Binder design against a bacterial FeoA-like protein

A cysteine on an exposed strand sits at the middle of this target site, offering both its backbone and its side chain to a binder. The target is a bacterial ferrous iron transporter FeoA-like domain-containing protein, and the binder is an 86-residue minibinder.

Target sequence: MVPLEFLRAGEWAEVEQVVGDGDWVHRMAELGLRTGCKLQMLRPGSPCMLAVGATKLCLRCDDCGQVLVRPVSDRVRM

Starting binder sequence: SKVNIITFRLKKGEPPEELIVEKATVSPEEAELYREIMIDTLNKLGAEIKARAGGEFTYVQGEIKEARVAVEEENGDLVLTVTVPQ

In silico complex, binder last:
Amino acid sequence: MVPLEFLRAGEWAEVEQVVGDGDWVHRMAELGLRTGCKLQMLRPGSPCMLAVGATKLCLRCDDCGQVLVRPVSDRVRM
Amino acid sequence: SKVNIITFRLKKGEPPEELIVEKATVSPEEAELYREIMIDTLNKLGAEIKARAGGEFTYVQGEIKEARVAVEEENGDLVLTVTVPQ
Repeated sequence: MVPLEFLRAGEWAEVEQVVGDGDWVHRMAELGLRTGCKLQMLRPGSPCMLAVGATKLCLRCDDCGQVLVRPVSDRVRM
Repeated sequence: SKVNIITFRLKKGEPPEELIVEKATVSPEEAELYREIMIDTLNKLGAEIKARAGGEFTYVQGEIKEARVAVEEENGDLVLTVTVPQ
């Protein structure tokens, strides 16, 4: 698993773990960033732009925690 | 519960630093804080924000606040309406 910021533009990933302050972790889960949920990196950086379900998130991850993900292949031949 | 709204306009062709506060239901000090946040966001994610015209995104920064940002285009101007829970 890797930090969310390692994703390239257009990559899909599954959330493995959200680590940080309890309040921050709870808020991330309410926004759809919780174990087992899928996301797409739209634009990497800090802040980054993500697609999480029907929601678009502009997220700055450097203050209260870290989102750890497992990149998933969405290429047909891979 | 009531919500607070700050409307920003970026005139066509202007750099993000020229972002204008059109309306605010918050103090001028809080409006300026969000203006600085929107300027930084536009400088880093401007293309993705413009692609979201007609939609919205949620801005999240640490434990400070989350804000919903509705994105509109009017005659080439970019209009951002920031909604902050009270």

The binder's third strand pairs with the target strand around Cys58, while its first helix lies against target Arg43, Pro47 and Cys48. All structures and effects of changes are inferred from computational predictions, not measured. Each candidate changes binder residues in the parent, the best design so far, and is compared with it.

1. Leu45Asn changes a helix residue that rests on target Arg43, Pro47 and Cys48. Thr58Ile changes a strand residue that touches target Leu57 and pairs with the backbone on either side of it. With both included, the binder is predicted to fall far short of the parent. No reliable bound arrangement emerges. Losing the nonpolar leucine is a possible cause, though the two effects are not separated.

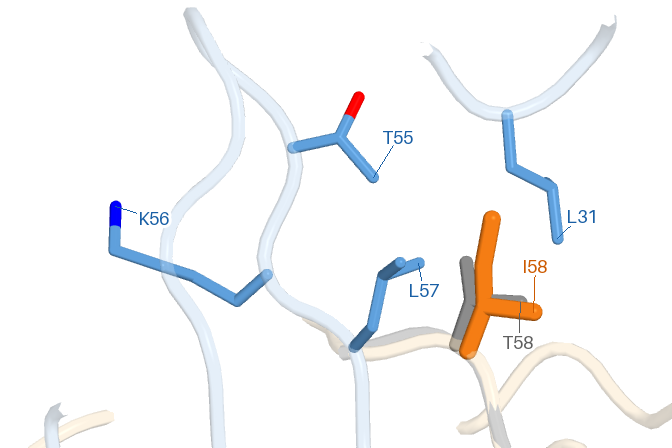
Thr58Ile beside target Leu31, Thr55, Lys56 and Leu57, with the old side chain gray, the new one orange and target residues blue. Each close-up shows one of several predicted models, with close polar atoms joined by dashes; the text counts only contacts that most of the models share.

2. Asp40Tyr, Phe57Asp and Glu63Asp come together. Binder Asp40 forms a salt bridge with target Arg60, binder Phe57 covers target Met49, Lys56 and Cys58, and binder Glu63 lies near target Asp21. Compared with the parent, this candidate shows a large loss of predicted affinity. Its placement is uncertain, perhaps because a charge replaces a ring on a largely nonpolar patch.

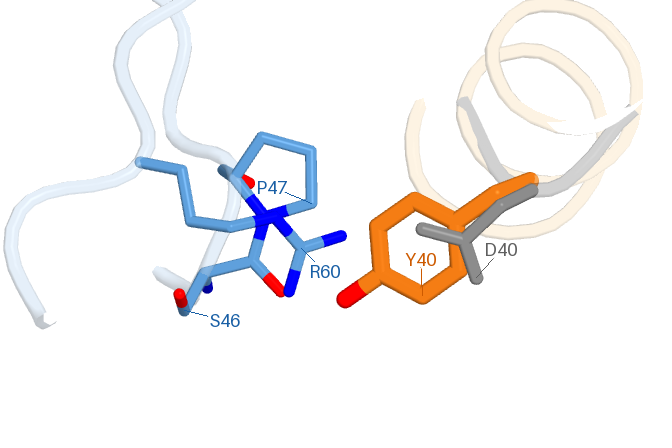
Asp40Tyr, overlaid on the parent's pose, with target Ser46, Pro47 and Arg60.

3. Leu45Asn returns at the helix contact around target Pro47, now with Glu66Tyr, which replaces a loop residue salt-bridged to target Arg27. The modelled grip on the target loosens greatly. New contacts cannot be assigned. The change shared with the first candidate casts suspicion on Asn45, but losing the salt bridge may also matter.

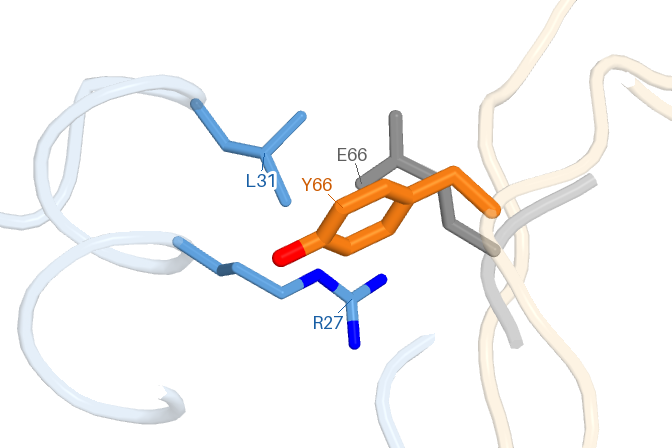
Glu66Tyr, overlaid on the parent's pose, with target Arg27 and Leu31.

4. Thr7Val, Leu45Phe and Glu63Asp alter a first-strand residue with no steady target contact, the leucine against target Pro47, and the acid near target Asp21. On the prediction, this variant may well bind far less tightly than the parent. It finds no dependable position, possibly because a rigid ring fits poorly where leucine sits.

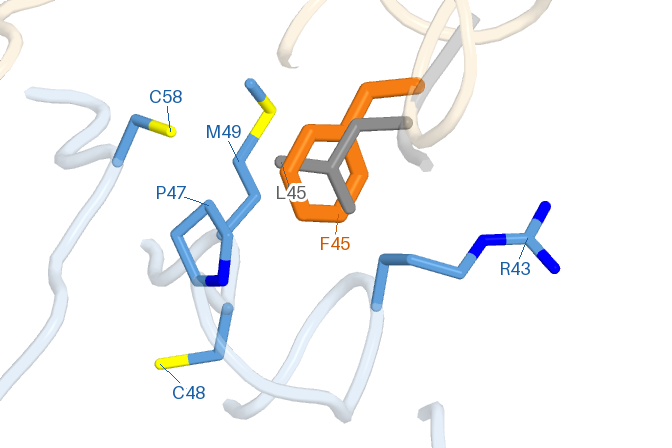
Leu45Phe among target Arg43, Pro47, Cys48, Met49 and Cys58.

5. Asp40Leu replaces the salt-bridge partner of target Arg60, Thr58Ile alters the side chain on target Leu57, and Glu63Asp shortens the acid near target Asp21. Predicted affinity goes up, and all three changes are carried forward. Binder Leu40 lies against target Pro47 and Arg60. Binder Ile58 keeps the strand pairing and adds target Leu31 and Thr55 to its contacts, while binder Asp63 only grazes the target. Binder Tyr59 also gains contact with target Arg60, which is no longer close to the like charge of binder Lys44. Broader nonpolar packing is the likely benefit, though no single change can be credited.

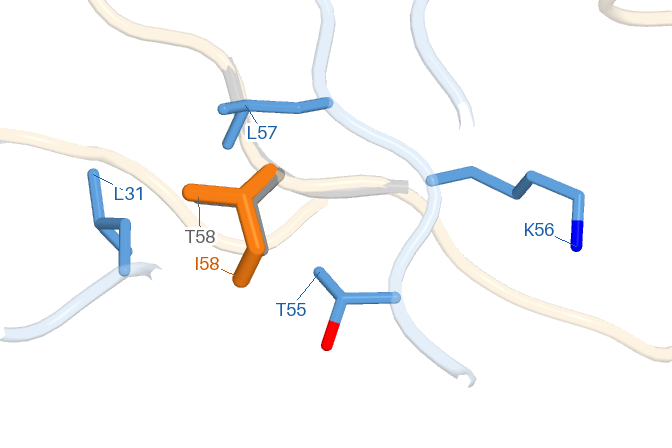
Thr58Ile with target Leu31, Thr55, Lys56 and Leu57.

6. Val60Gly removes a strand side chain that touches target Leu31 and Leu59, and Gln61Arg replaces a loop residue hydrogen-bonded to target Arg60. As long as both are present, the binder is expected to underperform the parent badly. No clear complex forms in the model. Glycine may slacken the paired strand, and the new arginine may repel target Arg60.

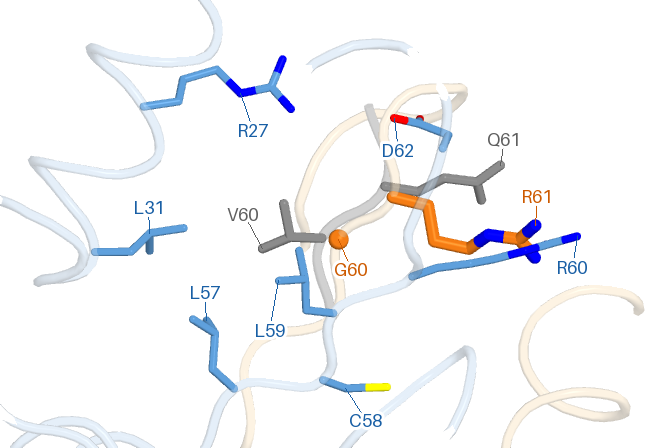
Val60Gly and Gln61Arg, overlaid on the parent's pose, with target Arg27, Leu31, Leu59 and Arg60.

7. Arg52Leu changes a helix residue that leans on target Lys56, positive charge beside positive charge. Relative to the parent, the binder gains predicted affinity, and the change is kept. Binder Leu52 still touches the lysine. This lone change probably helps by removing repulsion while preserving contact with the lysine's hydrocarbon stem.

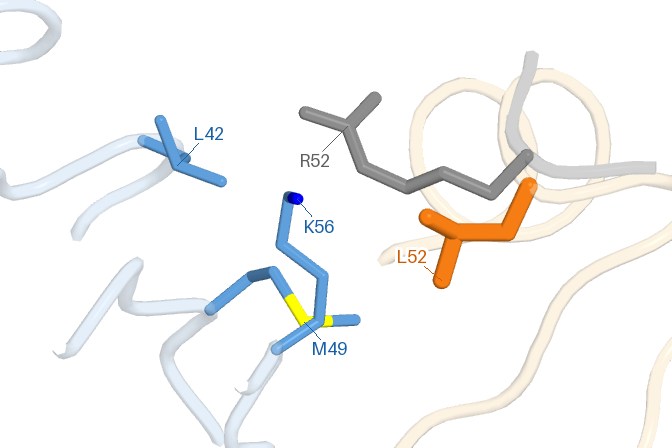
Arg52Leu with target Leu42, Met49 and Lys56.

8. Ile58Met changes the residue on target Leu31, Thr55 and Leu57, and Gln61Val changes the hydrogen-bond partner of target Arg60. The predicted hold weakens sharply. Without a trustworthy structure the cause is uncertain, but methionine lacks the beta branching that favors a strand, and valine's side chain cannot form hydrogen bonds.

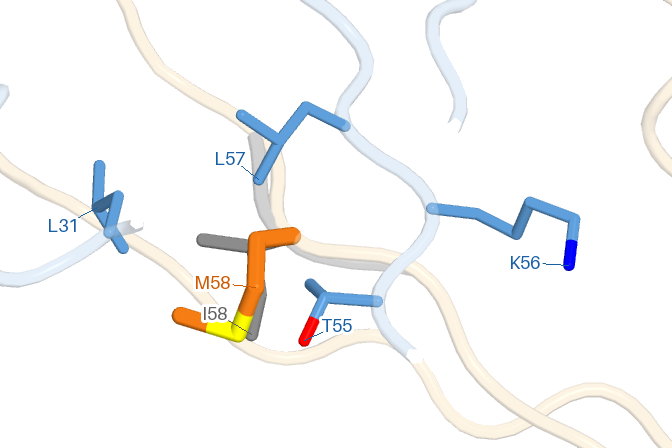
Ile58Met with target Leu31, Thr55, Lys56 and Leu57.

9. Leu45Tyr, Tyr59Phe and Glu66Pro are combined. In the parent, binder Leu45 touches target Arg43, Pro47, Cys48 and Met49, binder Tyr59 lies on target Cys58 and Arg60, and binder Glu66 skims target Arg27 and Leu31. This variant is expected to bind much less tightly than the parent. Its contacts are unresolved. Crowding at position 45, the missing hydroxyl or a constrained loop could each contribute.

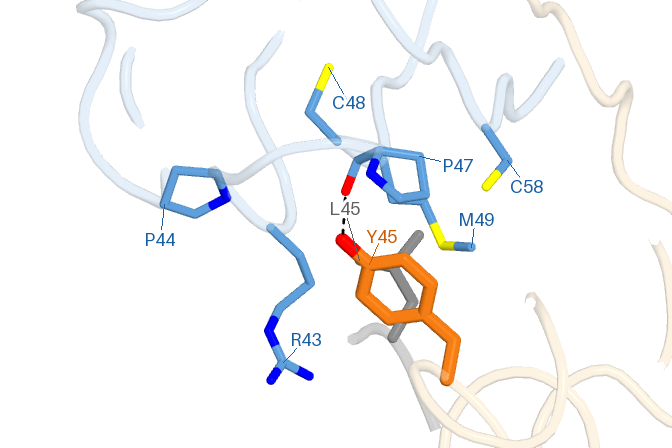
Leu45Tyr among target Arg43, Pro47, Cys48 and Met49.

10. Glu56Ile alters a strand residue that just brushes target Lys56, and Tyr59Gln replaces the ring over target Cys58 and Arg60. Computed affinity is sharply down. The binder has no settled placement, plausibly because glutamine cannot supply tyrosine's broad, flat surface.

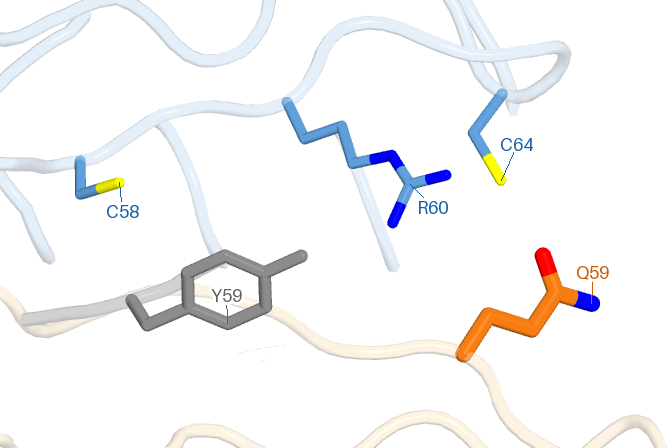
Tyr59Gln, overlaid on the parent's pose, with target Cys58, Arg60 and Cys64.

11. Glu48Asp shortens the helix residue salt-bridged to target Arg43. Val60Trp enlarges a side chain now on target Met28, Leu57 and Leu59, and Glu66Leu alters a marginal contact with target Arg27 and Leu31. With these included, the binder is predicted to trail the parent by far. No convincing complex appears. Tryptophan may overfill the valine's space, and aspartate may not reach the arginine.

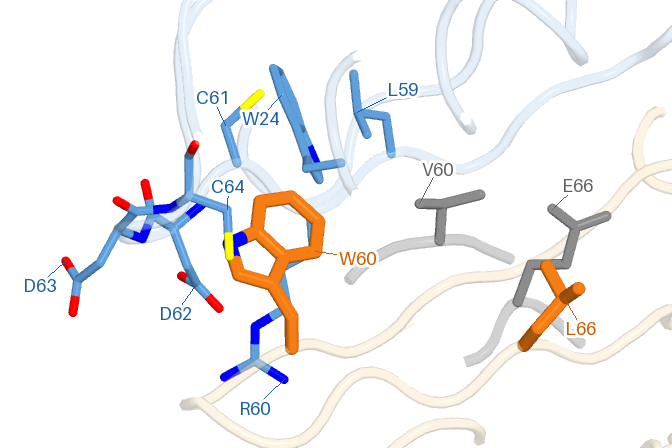
Val60Trp and Glu66Leu, overlaid on the parent's pose, with target Trp24, Leu59, Arg60 and Cys64.

12. Phe57Lys replaces the ring on target Met49, Lys56 and Cys58. Asp63Phe and Lys65Tyr alter loop residues that scarcely reach target Cys64 and Arg27, respectively. Against the parent, the candidate shows a steep loss of modelled affinity. Its binding geometry is undetermined. As in the second candidate, a charge takes the place of binder Phe57, which suggests that the ring's packing matters.

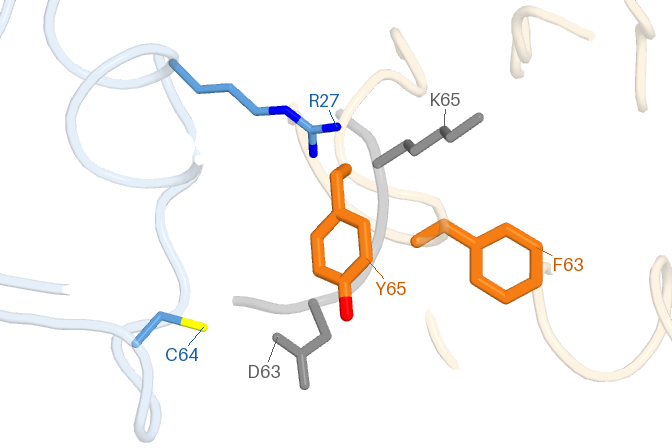
Lys65Tyr and Asp63Phe, overlaid on the parent's pose, with target Arg27 and Cys64.

13. Glu56Trp and Phe57Glu change the light contact with target Lys56 and the neighboring ring on target Met49, Lys56 and Cys58. Gly62Trp enlarges a loop residue at the fringe of target Trp24, Arg60 and Cys64. The predicted grip loosens severely, leaving no reliable contacts to read. Loss of binder Phe57 is again a plausible cause, although either tryptophan could add to it.

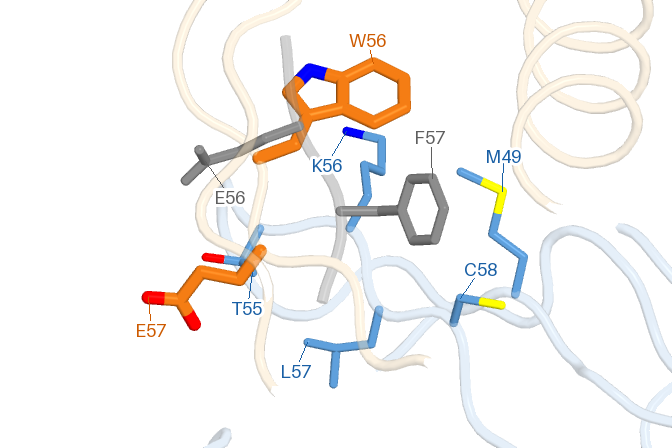
Phe57Glu and Glu56Trp with target Met49, Thr55, Lys56 and Cys58.

14. Ala31Val changes a helix residue without steady target contact, Leu45Asn the leucine on target Arg43, Pro47, Cys48 and Met49, and Gln61Asp the hydrogen-bond partner of target Arg60. As modelled, this variant may well bind less tightly than the parent. Binder Asn45 touches target Arg43 and Met49 and hydrogen-bonds to the backbone of target Pro47, but loses the packing against that proline and target Cys48. Binder Asp61 still touches target Arg60, trading that hydrogen bond for a backbone one to target Arg27. Binder Val31 makes no steady contact, and binder Thr41 gains one with target Cys58. The new interactions apparently do not repay those lost.

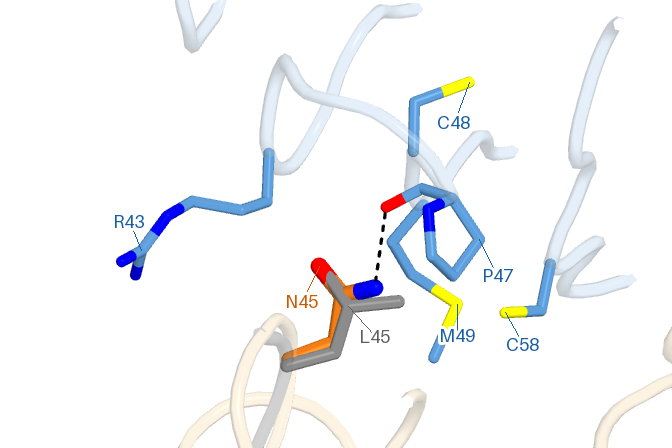
Leu45Asn among target Arg43, Pro47, Cys48, Met49 and Cys58.

15. Lys44Asn shortens a helix residue resting on target Pro47, and Tyr59Val replaces the ring on target Cys58 and Arg60. Predicted affinity is far down. The binder cannot be placed with confidence. Both side chains become smaller, so lost packing at either could be responsible.

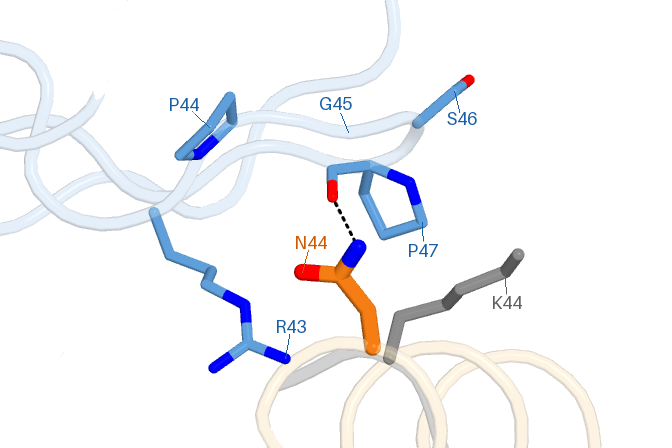
Lys44Asn beside the target segment from Arg43 to Pro47.

16. Tyr59Val is made alone, at the same contact with target Cys58 and Arg60. With this change in place, the binder is expected to fall well behind the parent. Binder Val59 hardly reaches target Cys58, and neither it nor binder Leu40 lies against target Arg60. Binder Glu66 gains a salt bridge to target Arg27 and contact with target Leu31, without compensating. Valine suits a strand, so this large loss probably reflects the missing reach and surface of tyrosine.

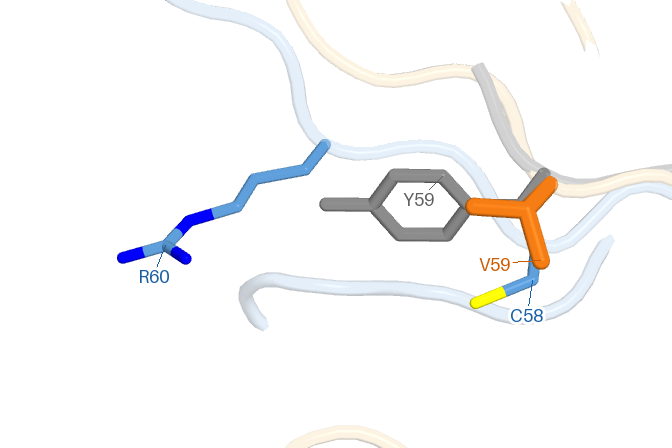
Tyr59Val with target Cys58 and Arg60.

17. Leu45Ser changes the leucine on target Arg43, Pro47, Cys48 and Met49, and Ile49Val trims a helix residue that lightly touches target Met49. Compared with the parent, the binder shows a major loss of computed affinity. No definite pose results. Serine is probably too small and polar to fill the leucine's place, though its effect is not isolated.

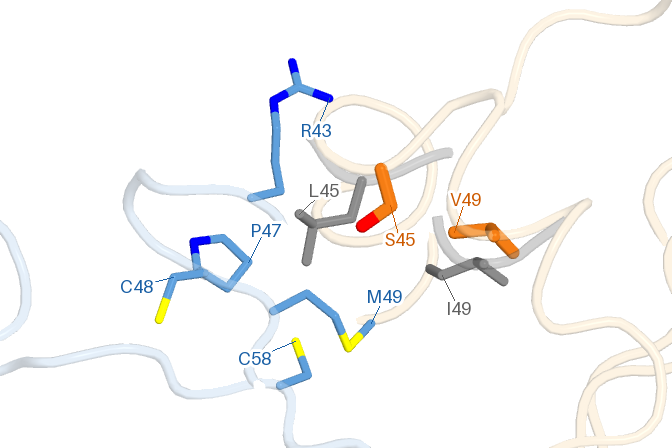
Leu45Ser and Ile49Val, overlaid on the parent's pose, with target Arg43, Pro47, Cys48 and Met49.

18. Ala53Gly alters a loop residue with no steady target contact, and Gly62Pro replaces the glycine that skirts target Trp24, Arg60 and Cys64. The predicted grip tightens, and both changes are kept. Binder Pro62 sits against target Trp24, while binder Gly53 still has no steady partner. Binder Gln61 and Pro62 make backbone hydrogen bonds to target Arg27, which also regains its salt bridge with binder Glu66. Binder Val60 loses contact with target Met28. Proline may add packing and steady the loop, but a contribution from Ala53Gly cannot be excluded.

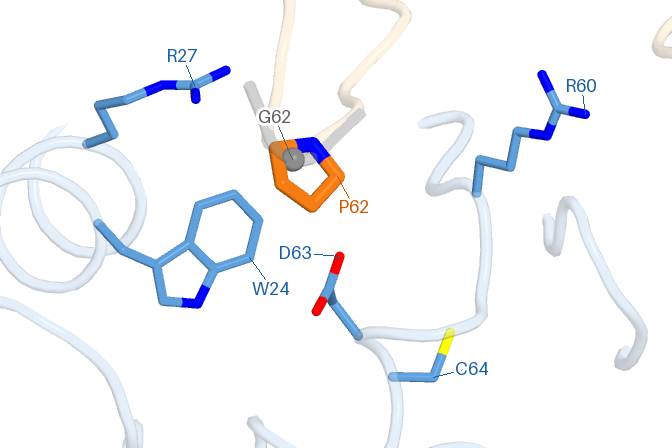
Gly62Pro with target Trp24, Arg27, Arg60 and Cys64.

Candidate 18 is the best design overall and is predicted to bind far better than the start. It carries Asp40Leu, Arg52Leu, Ala53Gly, Thr58Ile, Gly62Pro and Glu63Asp.

Final binder sequence: SKVNIITFRLKKGEPPEELIVEKATVSPEEAELYREIMILTLNKLGAEIKALGGGEFIYVQPDIKEARVAVEEENGDLVLTVTVPQ

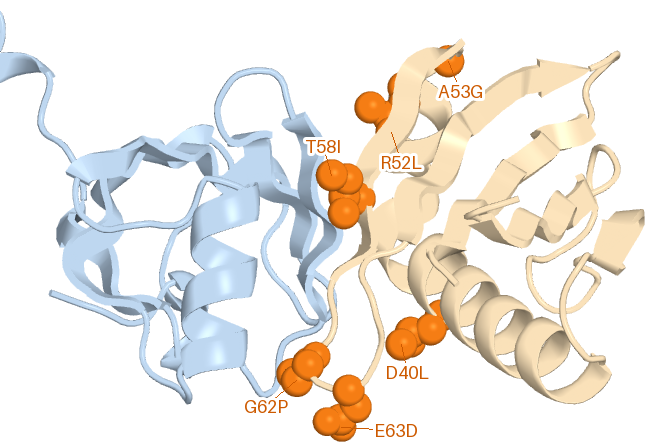
The whole final complex, with the target pale blue, the binder pale orange and side chains that differ from the start as orange spheres.

The predictions favor a binder strand whose positions 58 and 60 pair with the backbone of target Lys56, Cys58 and Arg60. Its side chains alternate in kind: branched, nonpolar Ile58 and Val60 face the target's Leu31, Leu57 and Leu59, while the binder's aromatic Phe57 and Tyr59 flank target Cys58. On the binder helix, they favor leucines at 40 and 45 around target Pro47, glutamate at 48 for target Arg43, and leucine over arginine at 52. In the binder loop, the favored design has Gln61 bonding to target Arg60, proline at 62 on target Trp24, and both backbone groups and Glu66 engaging target Arg27.

The predictions disfavor a positive charge at binder position 52 and a short side chain such as valine at 59, each shown by a single change. Less certainly, because the changes come in combinations, they disfavor polar or aromatic residues at 45, either charge at 57, glycine or tryptophan at 60, and replacing the glutamine at 61. Although the site is rich in positive residues, it appears mainly to reward well-fitted nonpolar packing around the paired strand, with salt bridges at the edges.